The binder covers a helical surface on a hydrocarbon binding protein (containing a V4R domain) from Syntrophoarchaeum. Leucines, valines and isoleucines line this patch, with charged side chains around its rim.

Target: MLELYGSGLLLKTLMDVVADVCGPKEANRIAYKAGEEIGARVTDKLLPETDPEKALRTLAEYVRPYLYIQVKRKKESGGVTEFEVSYPRCMIRTISRGAVPGPLCRAKAGWIESALMGMTGLQVKMETDRIQADKNICYGRIIFG

Starting minibinder: MGRRLRRRLRRLRRLARRPGHPSNRREVPDVYNEFVDDFRDGEIDPEDVVEVFVAFFEVFRDI

Modelled complex:
Amino acid sequence: MLELYGSGLLLKTLMDVVADVCGPKEANRIAYKAGEEIGARVTDKLLPETDPEKALRTLAEYVRPYLYIQVKRKKESGGVTEFEVSYPRCMIRTISRGAVPGPLCRAKAGWIESALMGMTGLQVKMETDRIQADKNICYGRIIFG
Amino acid sequence: MGRRLRRRLRRLRRLARRPGHPSNRREVPDVYNEFVDDFRDGEIDPEDVVEVFVAFFEVFRDI
Repeated sequence: MLELYGSGLLLKTLMDVVADVCGPKEANRIAYKAGEEIGARVTDKLLPETDPEKALRTLAEYVRPYLYIQVKRKKESGGVTEFEVSYPRCMIRTISRGAVPGPLCRAKAGWIESALMGMTGLQVKMETDRIQADKNICYGRIIFG
Repeated sequence: MGRRLRRRLRRLRRLARRPGHPSNRREVPDVYNEFVDDFRDGEIDPEDVVEVFVAFFEVFRDI
């Protein structure tokens, strides 16, 4: 666990340097693409799972050392499946000392979207709806289809 | 990609083949500092940072 925290801090510091040199928009873009590349490799570790809810719960268990994804609600409409989620534990929020959102939050989005797309074959979008860093929780949606 | 960045990435990938090796505690910060210096000096294309990020991530994945 110490090494996990240390690796996250190093990546945060890397992206802080990128933001200093190239600006926050470029840092966010680079972080998102890095997350996508890492997430695309999820099928090296996890089996395909075409059901969105099963895929999301499988991914949530896999990433539990980094990120606690709590599924609150599932909503289906017009071929789209949406999960309301909360993140009551998040390594990014911890290593950032609550200074979120930042570039690693974009890497998280790219990672989750790419991993779930790899597992299900569906288009996936992650949205962050509300950040309550003072309460140590973030809220969002993960949308399939 | 520049010659220095390619060399640093090879070093990181070598370290990633032995995750948790005791020498990684010193070698990884050294490579990080060299990268940051080169990046601040304009020696590294911002687009290549994606690969650097992924390479550092691979070093730290579970033992």

All structures and binding outcomes here are computed, and none is measured. Substitutions are always in the binder, whose second and third helices face the target, and each design is compared with the running best.

What comes of isoleucine in place of Val49 and alanine in place of Val50? Both valines touch the target's Ile30, with Val49 also reaching Val18, and Val50 Lys33 and Ala34.

Result: The design is a poorer predicted binder. Ile49 keeps its partners, but Ala50 misses Ile30 and the binder's Glu47 loses its salt bridges. Alanine may be too short here.

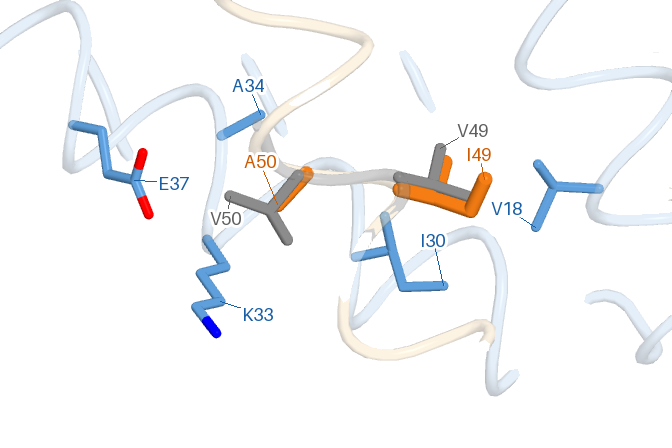
Ile49 and Ala50 near target Val18, Ile30, Lys33 and Ala34, with old side chains gray, new ones orange and target residues blue. Dashes in these pictures mark polar contacts in a single prediction; the discussion ignores those that don't recur across predictions.

How about leucine in place of Val50 and glutamate in place of Phe53? Val50 lies against target Ile30, Lys33 and Ala34, and Phe53 among Leu11, Leu14, Met15, Ala34, Ile38 and Leu104.

Result: This is a far poorer predicted binder, with no reliable placement on the target. Burying a charge among hydrophobic side chains is probably costly.

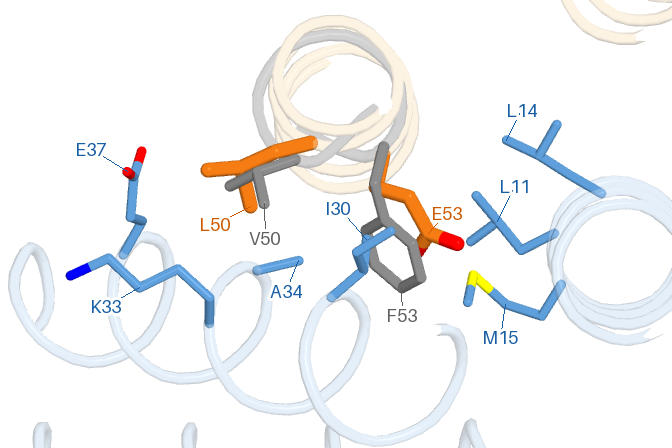
Leu50 and Glu53 near target Leu11, Met15, Ile30 and Ala34.

What happens with tryptophan in place of Phe56 and tyrosine in place of Phe60? Both phenylalanines touch target Leu10, and Phe60 also meets Ser7.

Result: A poorer predicted binder emerges. Trp56 adds Leu11, but Tyr60 leaves Leu10, and the binder's Glu47 parts from target Lys33. The larger rings may fit less comfortably together.

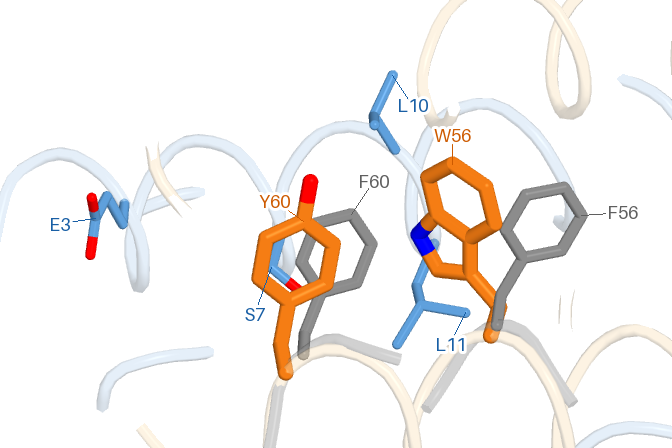
Trp56 and Tyr60 near target Ser7, Leu10 and Leu11.

What follows from tryptophan in place of Phe39 and isoleucine in place of Phe57? Phe39 covers target Val17, Val18, Val21 and Cys22, while Phe57 touches Leu11 and Ile38.

Result: The pair gives a far poorer predicted binder whose position is uncertain. Both replacements are hydrophobic, so shape may be the problem.

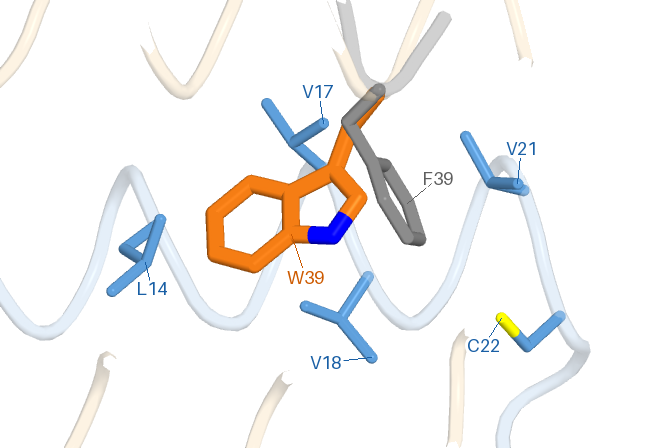
Trp39 near target Val17, Val18, Val21 and Cys22.

What about glutamine in place of both Glu47 and Phe56? Glu47 forms salt bridges with target Arg29 and Lys33, close to the like-charged Glu26, and Phe56 rests on Leu10.

Result: This design is a much poorer predicted binder and finds no dependable pose. Losing a charge and a hydrophobic ring could both contribute.

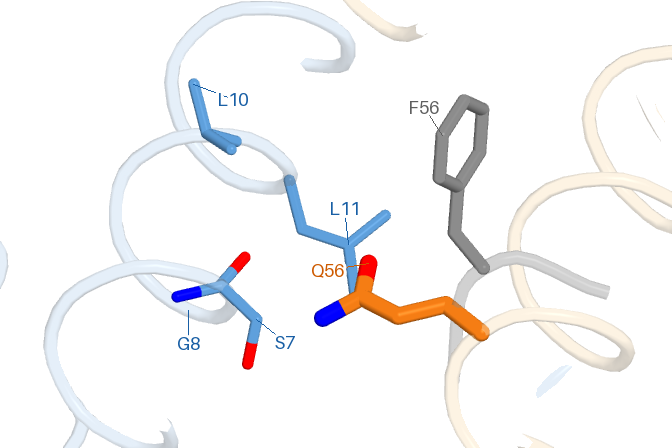
Gln56 near target Ser7, Leu10 and Leu11.

How does the binder fare with leucine in place of Phe35 and glutamate in place of Val49? Phe35 touches target Leu14, and Val49 meets Val18 and Ile30.

Result: It becomes a far poorer predicted binder, without a trustworthy docking. Glutamate probably suits those nonpolar neighbours badly.

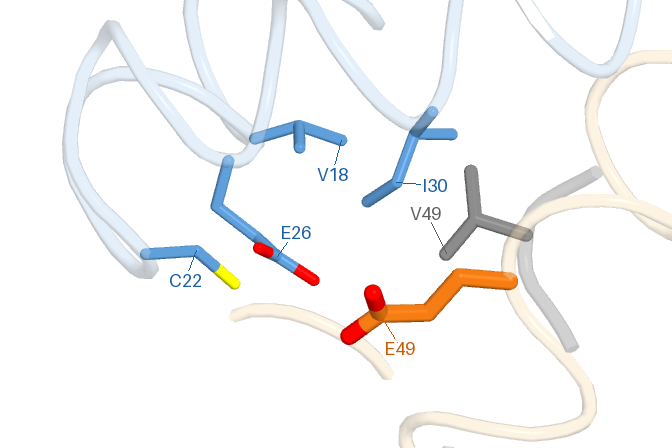
Glu49 near target Val18, Cys22, Glu26 and Ile30.

What comes of histidine in place of Phe35 and methionine in place of Pro46? The old residues touch target Leu14 and Cys22, respectively.

Result: The outcome is a much poorer predicted binder that cannot be placed with confidence. Histidine is more polar than phenylalanine, and losing proline may alter the start of the third helix.

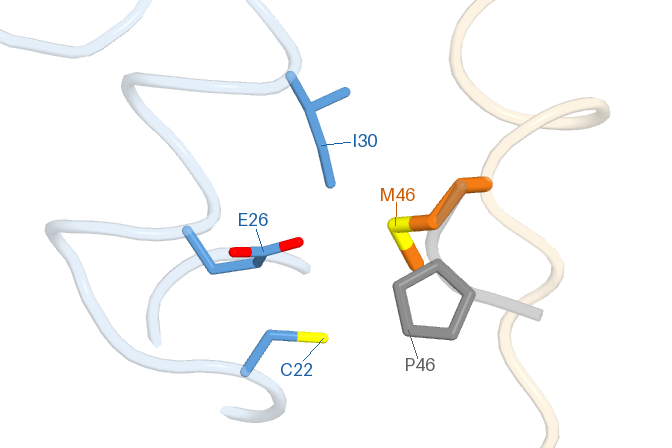
Met46 near target Cys22, Glu26 and Ile30.

How about threonine in place of Phe56 and leucine in place of Glu58? Phe56 leans on target Leu10, and Glu58 pairs with Arg41.

Result: These make a poorer predicted binder. Thr56 touches Leu11 instead, and Leu58 meets Arg41 without a salt bridge. The binder's Val49 gains target Leu14, apparently too little to compensate.

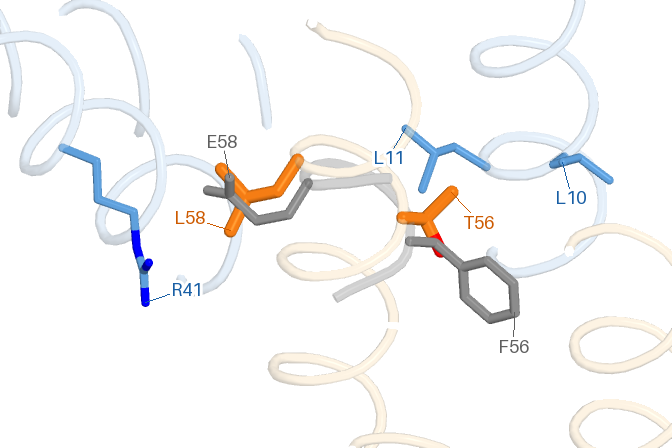
Thr56 and Leu58 near target Leu10, Leu11 and Arg41.

What happens with arginine in place of Pro19 and aspartate in place of Glu47? Pro19, in a loop, has no lasting target contact, while Glu47 bridges to target Arg29 and Lys33 near Glu26.

Result: This is a better predicted binder and becomes the running best, carrying both substitutions forward. Arg19 makes no lasting contact, and Asp47, still near Glu26, keeps only the Arg29 bridge. The contacts do not explain the gain.

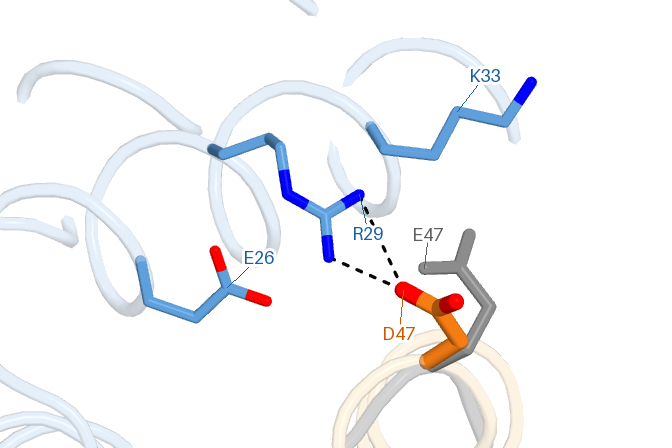
Asp47 near target Glu26, Arg29 and Lys33.

What about asparagine in place of Asp37 and tyrosine in place of Phe57? Asp37 has no regular target partner, and Phe57 touches target Leu11 and Ile38.

Result: The design is a comparable predicted binder, so neither substitution is kept. Asn37 stays free, and Tyr57 retains only Ile38. The site seems to tolerate a hydroxyl on the ring.

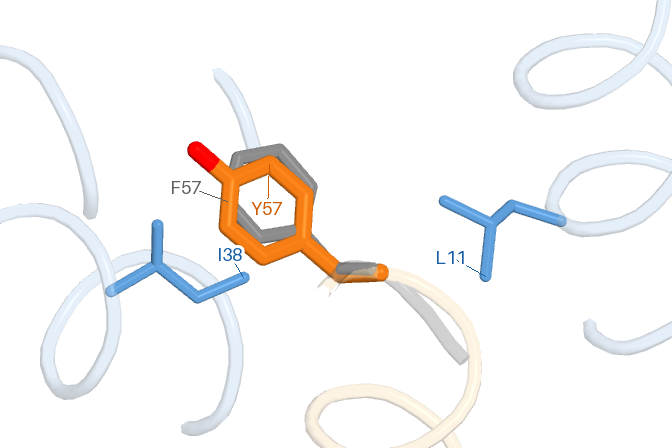
Tyr57 near target Leu11 and Ile38.

What follows from glutamate in place of Ala55 and glutamine in place of Ile63? Ala55 makes no consistent target contact, while the terminal Ile63 lies against target Tyr62 and Tyr66.

Result: An about equally good predicted binder leaves the running best unchanged. Neither new residue holds a contact, and the binder's Val54 gains target Glu37. The terminal packing seems dispensable.

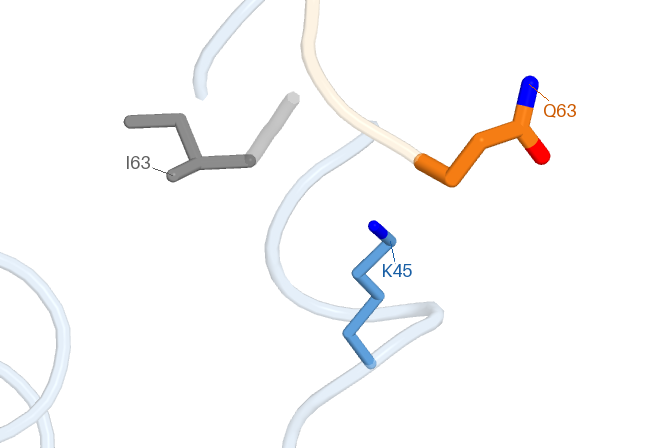
Gln63 with target Lys45, the old binder overlaid on the new pose.

How does the binder fare with tyrosine in place of Phe53 and lysine in place of Phe57? Phe53 fills the target's hydrophobic cluster, sharing Leu11 and Ile38 with Phe57.

Result: It is a far poorer predicted binder. Tyr53 hydrogen-bonds to the backbone of target Ser7 but loses Met15 and Leu104, while Lys57 trades Leu11 for Ser7. The binder's Tyr32, Val50 and Val54 also lose contacts, suggesting that the polar groups disturb the packing.

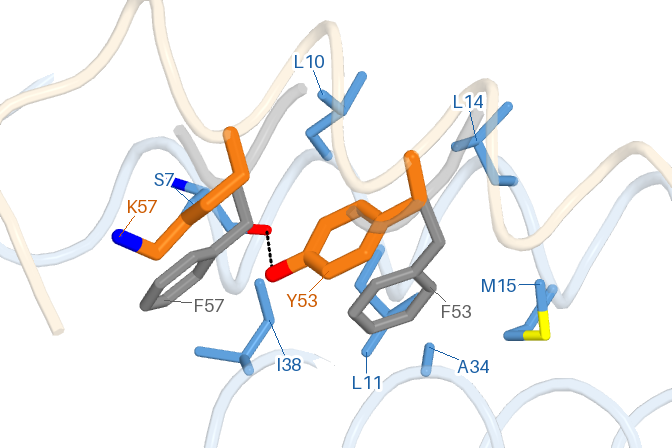
Tyr53 and Lys57 near target Ser7, Leu11, Met15 and Ile38.

What comes of histidine in place of Phe53 and alanine in place of Val54? Both old residues touch target Ala34 and Ile38, with Phe53 extending to Met15 and Leu104.

Result: A much poorer predicted binder results, with no settled pose. A smaller polar ring and a shorter neighbour probably leave the cluster underfilled.

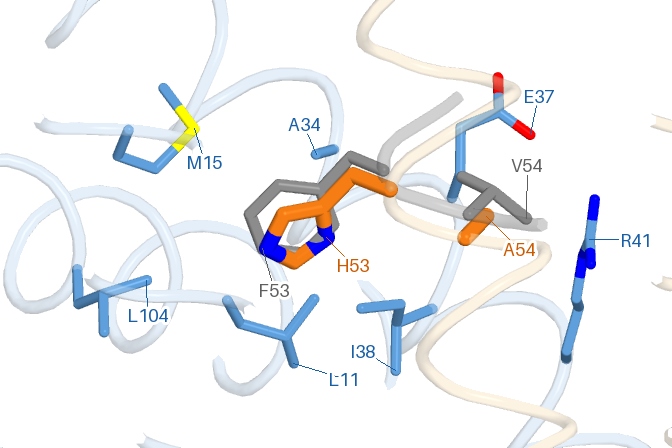
His53 and Ala54 near target Leu11, Met15, Ala34 and Ile38.

How about alanine in place of Pro46 and aspartate in place of Phe60? Pro46 touches target Cys22, and Phe60 covers Ser7 and Leu10.

Result: This pair yields a poorer predicted binder. Ala46 shifts to Glu26 and Ile30, and Asp60 hydrogen-bonds to Ser7 but leaves Leu10. The binder's Phe35 and Phe53 lose target Leu14, though Val49 gains it. Lost ring packing may outweigh the new bond.

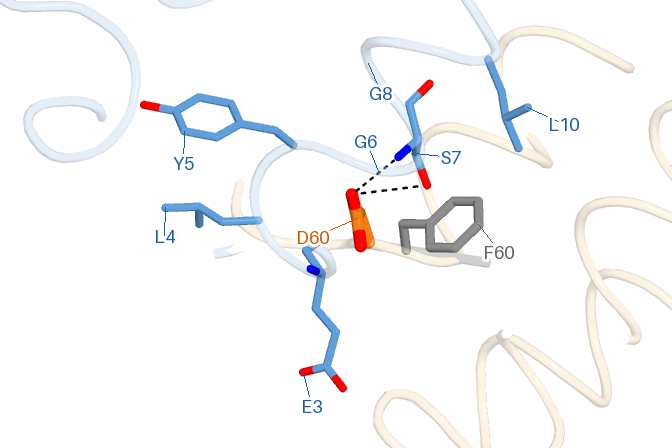
Asp60 near target Glu3, Ser7 and Leu10.

What happens with glutamine in place of both Phe56 and Glu58? Phe56 rests on target Leu10, while Glu58 only grazes Arg41 in the running best.

Result: The design is a far poorer predicted binder, and its placement is unreliable. Gln56 is the likelier cause, since it also appears in an earlier large setback.

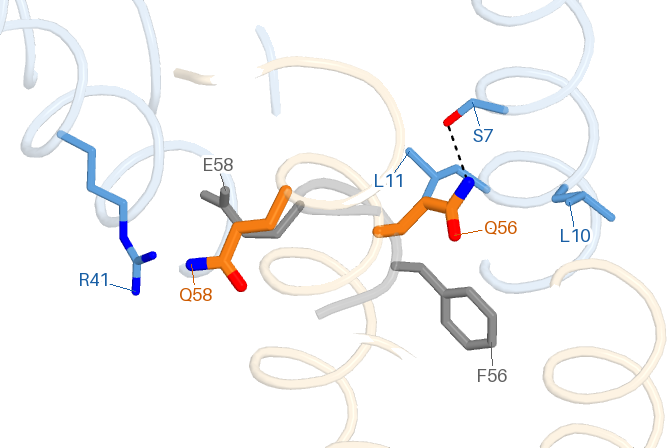
Gln56 and Gln58 near target Leu10, Leu11 and Arg41.

What about isoleucine in place of Arg40 and valine in place of Phe57? Arg40 lies against target Val17, and Phe57 against Leu11 and Ile38.

Result: Together they give a much poorer predicted binder. Both keep those partners, but the binder's Phe53, Val54 and Phe56 each lose one, despite gains by its Tyr32 and Phe60. A ring at position 57 may support the surrounding packing.

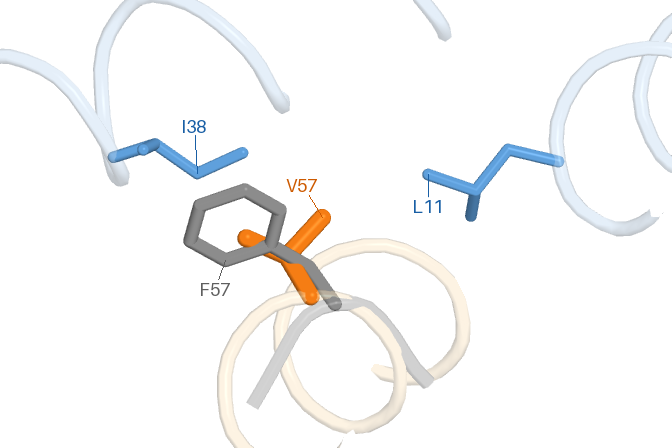
Val57 near target Leu11 and Ile38.

What follows from leucine in place of Arg8 and tyrosine in place of Phe57? Arg8, in the first helix, has no lasting target contact, and Phe57 touches target Leu11 and Ile38.

Result: This better predicted binder becomes the running best, keeping both substitutions. Leu8 has no steady partner, and Tyr57 touches only Ile38. The binder's Arg25 gains a salt bridge to target Glu3, and its Tyr32 hydrogen-bonds to Thr13, although some packing on Leu14 and Val17 goes. Tyr57 came with no gain earlier, so Leu8 may help indirectly, but it is never tested alone.

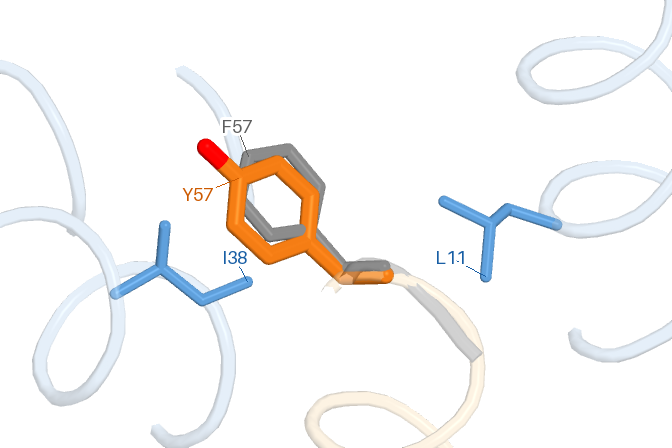
Tyr57 near target Leu11 and Ile38.

That design is the overall best. Carrying Leu8, Arg19, Asp47 and Tyr57, it is a far better predicted binder than the start, with a confidently modelled interface.

Final sequence: MGRRLRRLLRRLRRLARRRGHPSNRREVPDVYNEFVDDFRDGEIDPDDVVEVFVAFYEVFRDI

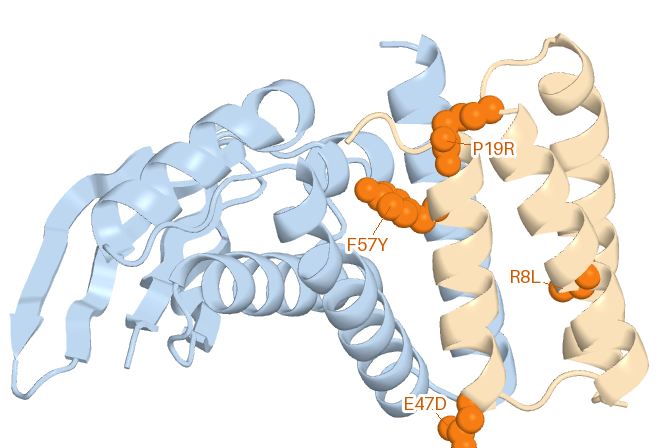
The final complex, with the target pale blue, the binder pale orange and the changed side chains as orange spheres.

Because the substitutions come in pairs, lessons about single positions are inferences. The predictions favor a hydrophobic centre, with the binder's Phe53 among target Leu11, Met15, Ala34, Ile38 and Leu104. Around it, they favor phenylalanine at binder positions 35, 39, 56 and 60, either phenylalanine or tyrosine at 57, valine at 49, 50 and 54, and proline at 46. At the rim, the best model has acidic residues at 47 and 58 facing target Arg29 and Arg41, arginines at 25 and 40 facing Glu3 and Asp20, and Tyr32 bonding to Thr13. They disfavor charged or polar replacements in the centre, shrinking its side chains, and enlarging its rings to tryptophan.